The target is the bacterial toxin Y4kP: MRLVWTRRALTDIDGIFAYVAAENPDSAERLTREIEARVQTLADHPEAGRPGRVEGTREFVVTGTPYILPYRVREGRVEILAVLHAARGWPNRF

The starting binder is a nanobody, numbered sequentially along its chain: DVQLVESGGGLVQAGGSLRLSCAASGFTLGDYSMYWGRQAPGKGREWVSFIGIEGGVTAYASSVKGRFTISRDNAKNTLYLQMNNLKPEDTALYYCAKENTERIGRFDSWGQGTQVTVSS

Predicted complex (target, then binder):
């Protein structure tokens, strides 16, 4: 199944990269690569995440990080809707 | 076709400045995260600077922070790297890259690069 990143999700990744890079640029690179690598498993296992807080979505937890990725499966694709910090407020819809 | 053409390199003395350009064609530069990287002789590739979608966020390697500034001009579809207070350690082949939106953390294509040589 094809996996796509929405513009919101790409903007979220940009922000995470910049935030981590202010402290340690190498850590920012490793984190971004790790998130991408973990998320690719959803292409083969789209039900791997838990039912999401927003109706019609699921949530993929990136173990070892504070990040959770809401996603949905539609039209034969896994759509990554955002990259959110577990402790922050959640949007009402995507 | 996607193309990236780097220019603006050259020979400069330590303490000097250069402005690198990366002319993009085949895509709208402002729709993608963009990177400057460099490769010194006998060394691996090193990321230098990052600018996010629509010119939102920027980030810099610690070795260049405070001396280099990434920017872009969407009307000219061109990415820039302003390099100030250059040091011999900045000597490298500099290249720009476009982030792959299906495989984040990977770079799509780069041009031939532009050589920066900083003499002491």
């Amino acid at each position: 199944m094809r996996l796509v990143w929405t513009r919101r999700a790409l903007t979220d990744i940009d922000g995470i990269f910049a935030y981590v890079a202010a402290e340690n640029p190498d850590s920012a690179e490793r984190l971004t690569r790790e998130i991408e690598a973990r998320v690719q498993t959803l292409a083969d296992h789209p039900e791997a995440g838990r039912p999401g807080r927003v109706e019609g979505t699921r949530e993929f937890v990136v173990t070892g990080t504070p990040y959770i990725l809401p996603y949905r499966v539609r039209e034969g694709r896994v759509e990554i809707l955002a990259v959110l910090h577990a402790a922050r407020g959640w949007p009402n819809r995507f | 076709d996607v193309q990236l053409v780097e220019s603006g390199g050259g020979l400069v003395q330590a303490g000097g400045s250069l402005r690198l350009s990366c002319a993009a064609s085949g895509f709208t530069l402002g729709d993608y995260s963009m990177y400057w990287g460099r490769q010194a002789p006998g060394k691996g590739r090193e990321w230098v600077s990052f600018i996010g979608i629509e010119g939102g966020v920027t980030a810099y390697a610690s070795s260049v922070k405070g001396r280099f500034t990434i920017s872009r001009d969407n009307a000219k579809n061109t990415l820039y790297l302003q390099m100030n207070n250059l040091k011999p350690e900045d000597t490298a082949l500099y290249y720009c890259a476009k982030e792959n939106t299906e495989r984040i953390g990977r770079f799509d294509s780069w041009g031939q690069g532009t050589q920066v040589t900083v003499s002491s």

All structures and binding effects here are computed predictions that experiments would have to confirm.

If we mutate the binder's Thr101 to Leu, does predicted binding go down? No, it holds about steady. Both side chains at this CDR3 position rest against target Leu10, and a new contact between that leucine and binder Ile104 brings no clear benefit. The starting design remains the template, the best design so far, on which each mutant is built.

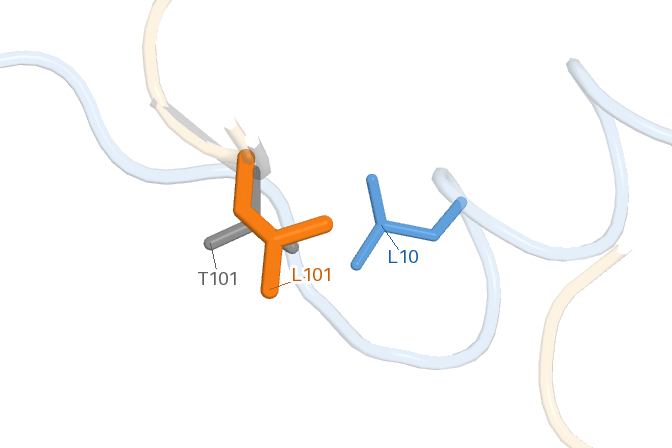
Thr101 to Leu beside target Leu10, with the old side chain gray, the new one orange and target residues blue. Here and below, any dashes link polar atoms that lie close in one sampled model; the text follows the consensus of the predictions, so the two can differ.

Does combining Phe50 to Tyr with Thr101 to Met raise predicted affinity? No, it reduces it sharply. In the template, Phe50 in CDR2 lies against target Asp14 and Phe17, while Thr101 meets target Leu10. The mutant cannot be placed reliably on the target, and neither mutation can be blamed alone.

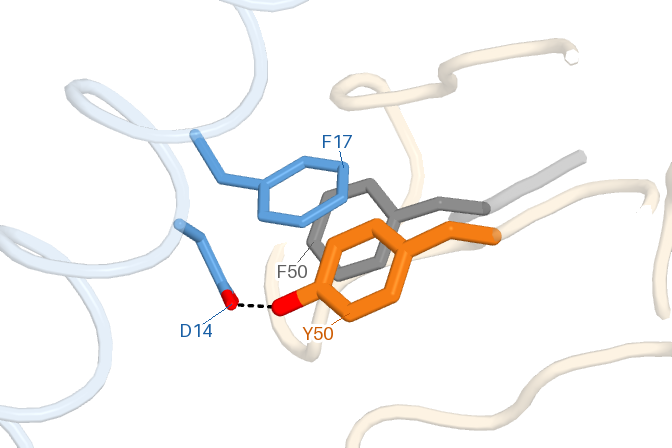
Phe50 to Tyr, with target Asp14 and Phe17.

Is Ser33 to Lys bad news for predicted binding? Yes, it is. Ser33 in CDR1 hydrogen-bonds to target Asp14, and the mutant has no dependable binding mode. Lysine could in principle pair with an aspartate, but it may be too long for a site where serine already reaches.

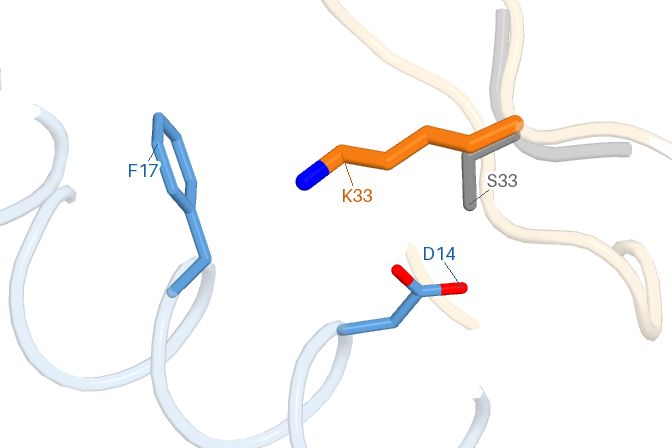
Ser33 to Lys, with target Asp14 and Phe17.

How does the Ile53 to Thr mutant compare with the template in predicted affinity? It falls short. Ile53 in CDR2 leans on target Arg7 and hydrogen-bonds through its backbone to target Asp14. The mutant's placement is uncertain, but a smaller, more polar side chain may give up packing that supports this bond.

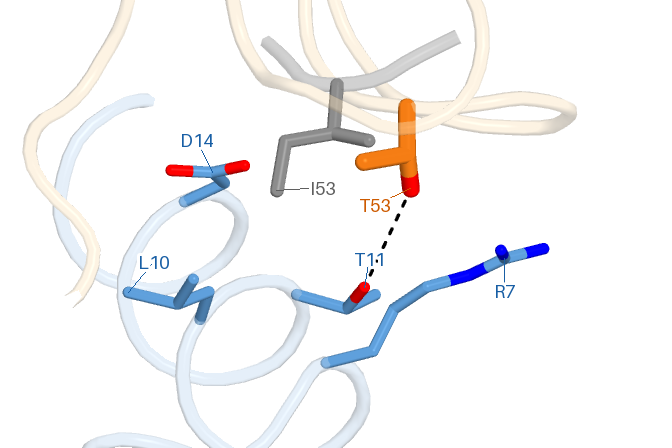
Ile53 to Thr, with target Arg7, Leu10, Thr11 and Asp14.

If we change Arg103 to Thr, does modelled binding go down? Yes, it drops. Arg103 in CDR3 lies against target Glu36 and forms a salt bridge with it. No trustworthy complex emerges for the mutant, plausibly because threonine has neither the charge nor the reach for that pairing.

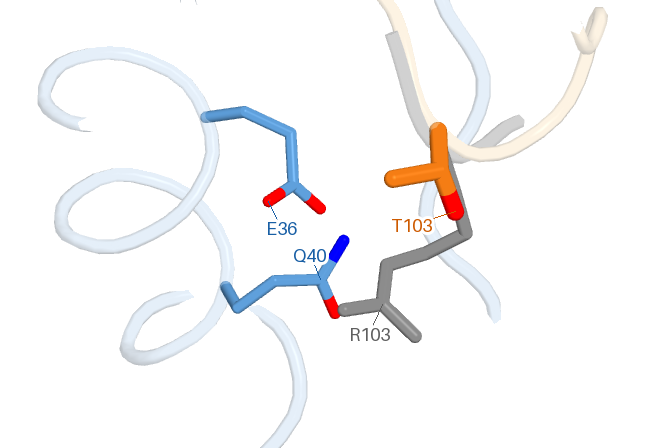
Arg103 to Thr, with target Glu36 and Gln40.

Do Tyr35 to Asn and Gly52 to Ser together bring a gain in affinity? No, predicted affinity falls. Tyr35 in CDR1 has no consistent target contact, and Gly52 in CDR2 only grazes target Asp14. With the mutant's position unresolved, these contacts neither explain the loss nor assign it to one mutation.

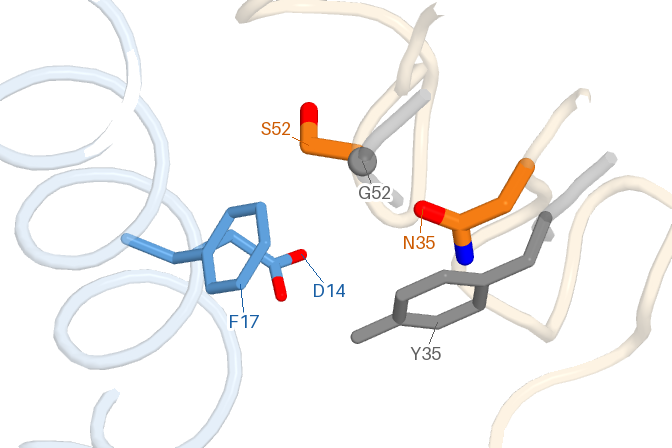
Gly52 to Ser and Tyr35 to Asn, with target Asp14 and Phe17.

Is Val57 to Ala bad news for binding? No, it is predicted to be neither good nor bad. Val57 in CDR2 sits against target Asp14 and Ala18, which the shorter alanine only brushes. That packing apparently contributes little, and the template keeps its valine.

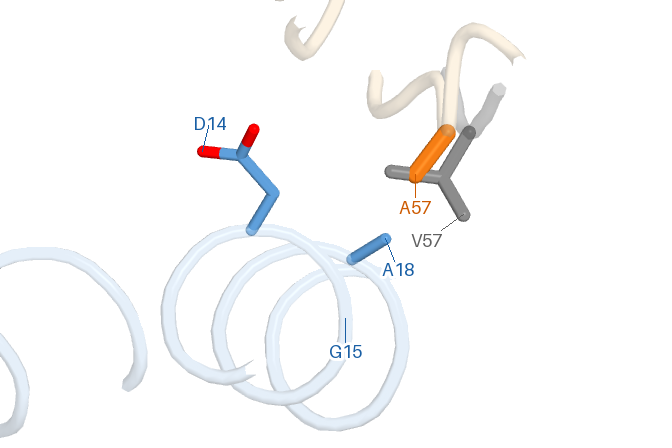
Val57 to Ala, with target Asp14, Gly15 and Ala18.

How does the Phe50 to Val mutant measure up to the template? It falls far short in predicted affinity. The ring that meets target Asp14 and Phe17 is gone, and no reliable complex is found. Valine is still hydrophobic, but it is probably too short to reach this part of the target helix.

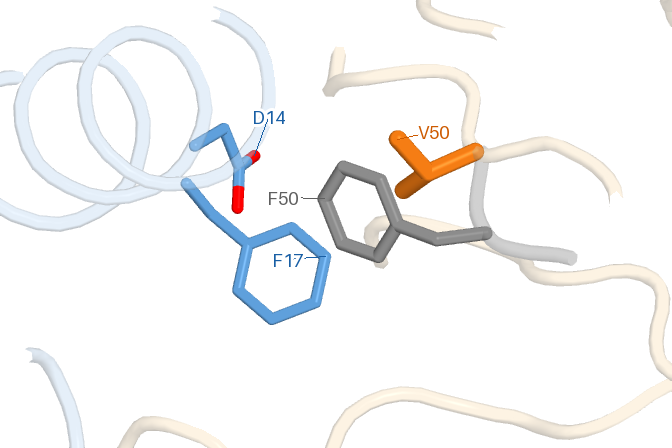
Phe50 to Val, with target Asp14 and Phe17.

If we mutate Val57 to Lys, does computed binding weaken? No, it stays about level, so the template is unchanged. Lysine keeps the contact with target Asp14, without forming a salt bridge, and trades target Ala18 for Gly15. Since alanine also fares about the same, this position seems permissive.

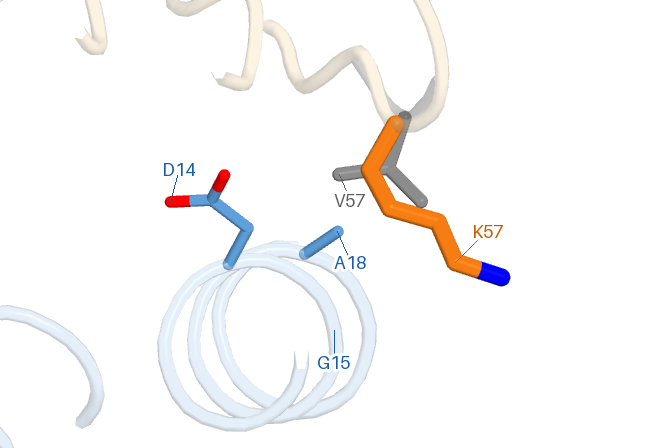
Val57 to Lys, with target Asp14, Gly15 and Ala18.

Is Glu54 to Asp with Glu102 to Pro a gain-of-affinity combination? No, it lowers predicted affinity. Glu54 in CDR2 forms a salt bridge with target Arg7, while Glu102 in CDR3 skims target Arg2, Trp5, Glu36 and Gln40. Aspartate's shorter reach or proline's backbone constraint could be responsible, but the mutant has no settled placement and the two effects cannot be separated.

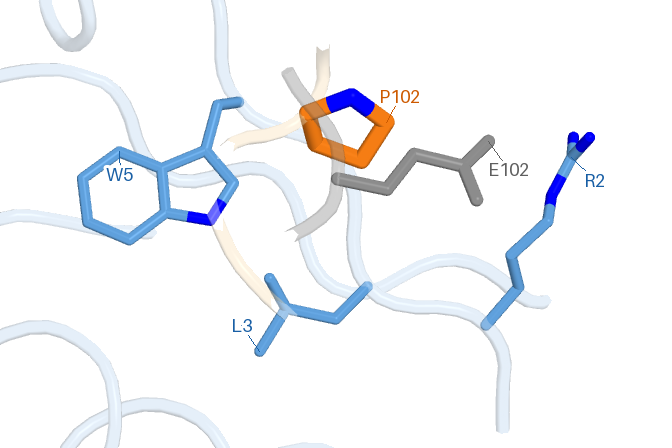
Glu102 to Pro, with target Arg2, Leu3 and Trp5.

Does Ser33 to Asn spell trouble for predicted binding? Yes, serious trouble. Asparagine can donate a hydrogen bond, as Ser33 does to target Asp14, yet the mutant finds no convincing fit. Together with the lysine result, this suggests that the site needs a small side chain as well as a polar one.

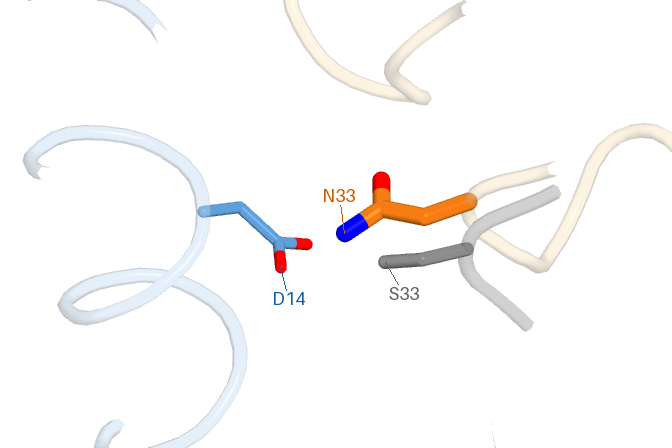
Ser33 to Asn, with target Asp14.

How does the Phe50 to Lys mutant compare with the template in modelled affinity? It outperforms it. Lysine keeps the contact with target Phe17 but no longer packs against Asp14, and binder Lys65 in the framework gains a hydrogen bond to the backbone of target Ala22. Lysine plausibly offers the reach that valine lacks, along with a positive charge near the acidic Asp14. This mutant becomes the template.

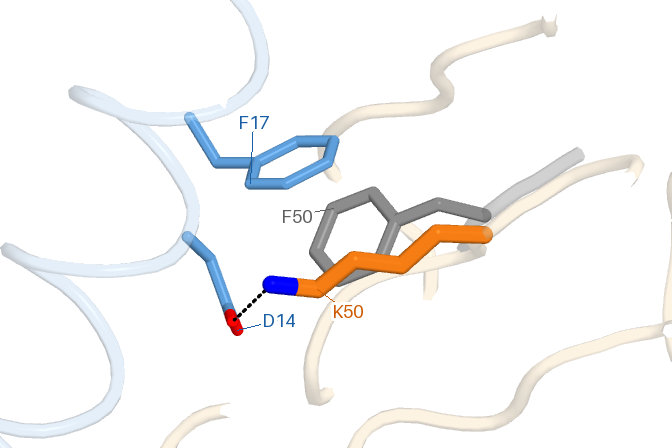
Phe50 to Lys, with target Asp14 and Phe17.

If we now change Glu99 to Ala, does predicted binding go down? No, it goes up. Glu99 in CDR3 holds a negative charge close to target Asp14, whereas alanine makes no lasting target contact, so relief of repulsion is the likely reason.

Elsewhere, binder Glu54 gives up its salt bridge with target Arg7 and meets Thr11 instead, and binder Val57 loses target Ala18. Binder Glu102 gains a backbone hydrogen bond with target Trp5, and binder Ile104 picks up target Thr32. Ala99 joins Lys50 in the template.

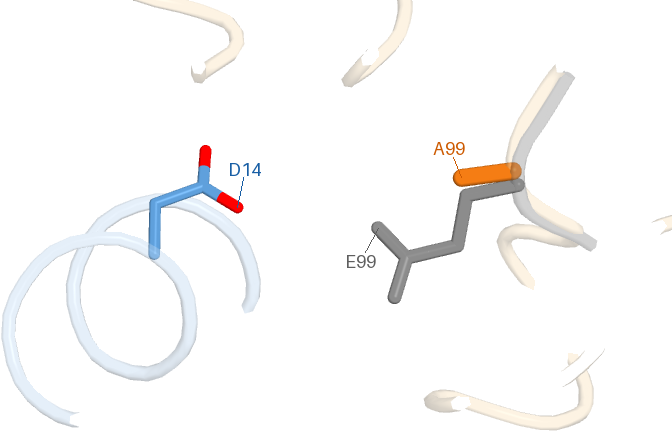
Glu99 to Ala, with target Asp14.

Is Ala59 to Lys a gain-of-affinity mutation? No, it greatly reduces predicted affinity. Ala59 in CDR2 nestles against target Phe17 and Ala18. The mutant cannot be positioned with confidence, probably because a long, charged side chain does not fit where a methyl group already touches the helix.

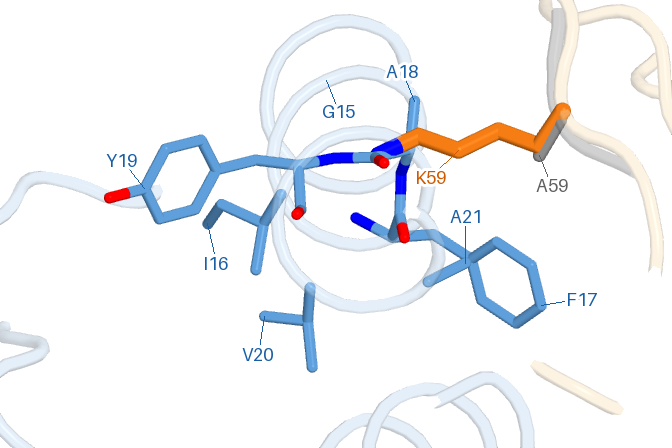
Ala59 to Lys laid onto the template's pose, with target residues Gly15 through Ala21.

Are Leu29 to Phe and Gly55 to Pro together bad news for predicted binding? No, they are good news. Neither position 29 in CDR1 nor position 55 in CDR2 holds a steady target contact, before or after. Binder Ile53 gains contact with target Thr11, while binder Glu102 loses its backbone hydrogen bond with target Trp5. The benefit may come indirectly through loop shape, though the contacts do not establish this or single out either mutation. Both enter the template.

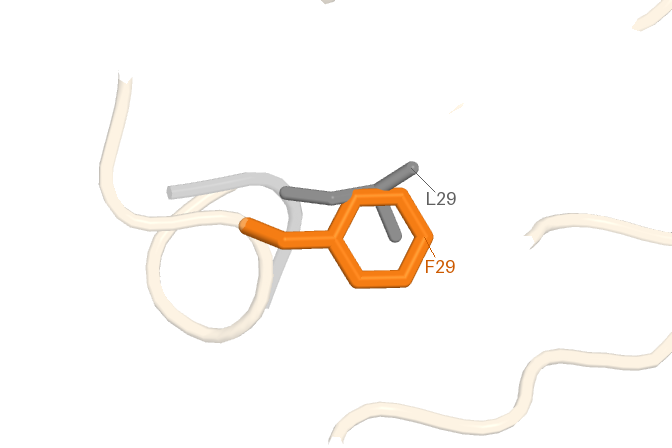
Leu29 to Phe, with no target residue close enough to be drawn.

Where does the Gly52 to Arg mutant stand relative to the template? Its expected affinity is far lower. Gly52 lies just within touch of target Asp14, and the mutant yields no credible complex. Arginine's charge ought to suit an aspartate, so lack of room is the likelier problem, which would also fit the earlier double mutant carrying serine here.

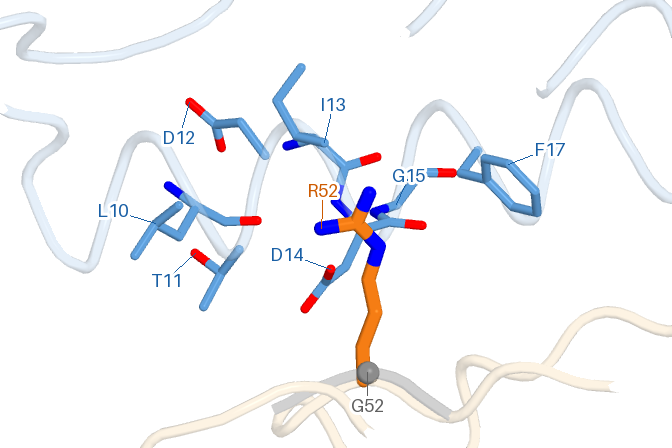
Gly52 to Arg laid onto the template's pose, with target residues Leu10 through Gly15 and Phe17.

If we introduce both Thr101 to Ile and Glu102 to Leu, does predicted binding go down? Yes, it drops steeply. Ile101 still meets target Leu10, but Leu102 rests on target Trp5 in place of the salt bridge that the template's Glu102 now makes with target Arg2. Binder Ile53 also loses target Thr11, and binder Ile104 loses target Trp5. The lost charge pair may matter, but neither mutation is tested alone.

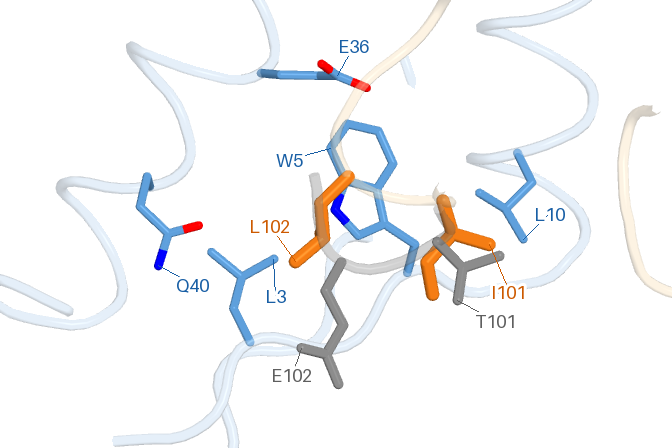
Glu102 to Leu and Thr101 to Ile, with the old binder laid onto the new pose beside target Leu3, Trp5, Leu10, Glu36 and Gln40.

Does Ile53 to Arg improve affinity? No, computed affinity declines. Arginine keeps the contact with target Leu10 and the backbone hydrogen bond to Asp14, and it adds a salt bridge with Asp14 and a hydrogen bond to Leu10's backbone. It loses the packing against target Thr11, however. As threonine also does worse, compact hydrophobic packing seems worth more here than extra polar bonds.

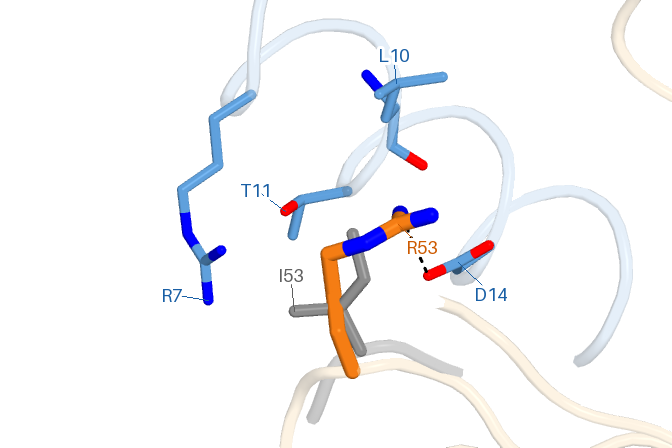
Ile53 to Arg, with target Arg7, Leu10, Thr11 and Asp14.

The best design overall carries Leu29 to Phe, Phe50 to Lys, Gly55 to Pro and Glu99 to Ala: DVQLVESGGGLVQAGGSLRLSCAASGFTFGDYSMYWGRQAPGKGREWVSKIGIEPGVTAYASSVKGRFTISRDNAKNTLYLQMNNLKPEDTALYYCAKANTERIGRFDSWGQGTQVTVSS

It is predicted to bind far better than the starting nanobody, with moderate confidence in the modelled interface.

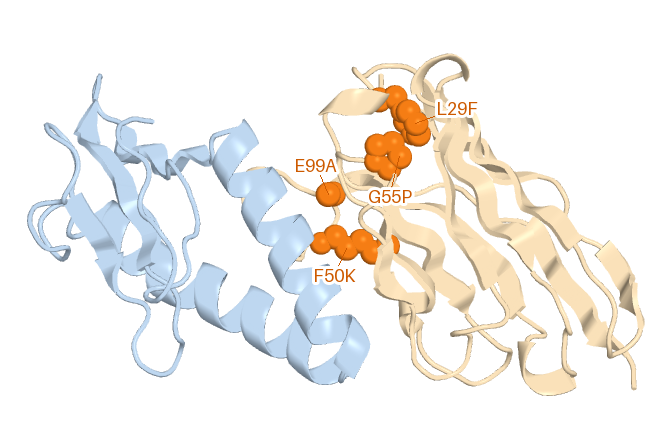
The final complex, with the target pale blue, the binder pale orange and the side chains that differ from the start as orange spheres.

The predictions favor a binder organized around target Asp14. In the final design, that residue takes a hydrogen bond from the small Ser33, a backbone hydrogen bond from Ile53 and a salt bridge from Lys50, while neutral Ala99 removes a nearby like charge. Nonpolar packing surrounds this center: binder Trp47, Lys50 and Ala59 meet target Phe17, binder Ile53 and Thr101 meet target Leu10, and binder Ile104 covers target Trp5 and Ile13. Further out, binder Asp31, Glu102 and Arg103 pair with target Arg7, Arg2 and Glu36, respectively.

The favored binder thus has small residues at 33, 52 and 59, a long positive one at 50, a hydrophobic one at 53 and arginine at 103, with Phe29 and Pro55 kept as a pair. Position 57 tolerates variety, and 101 accepts leucine. The predictions argue against an acid at 99, against shortening 50 or 103, and against adding positive charge around Asp14 wherever it would crowd the interface or displace useful packing.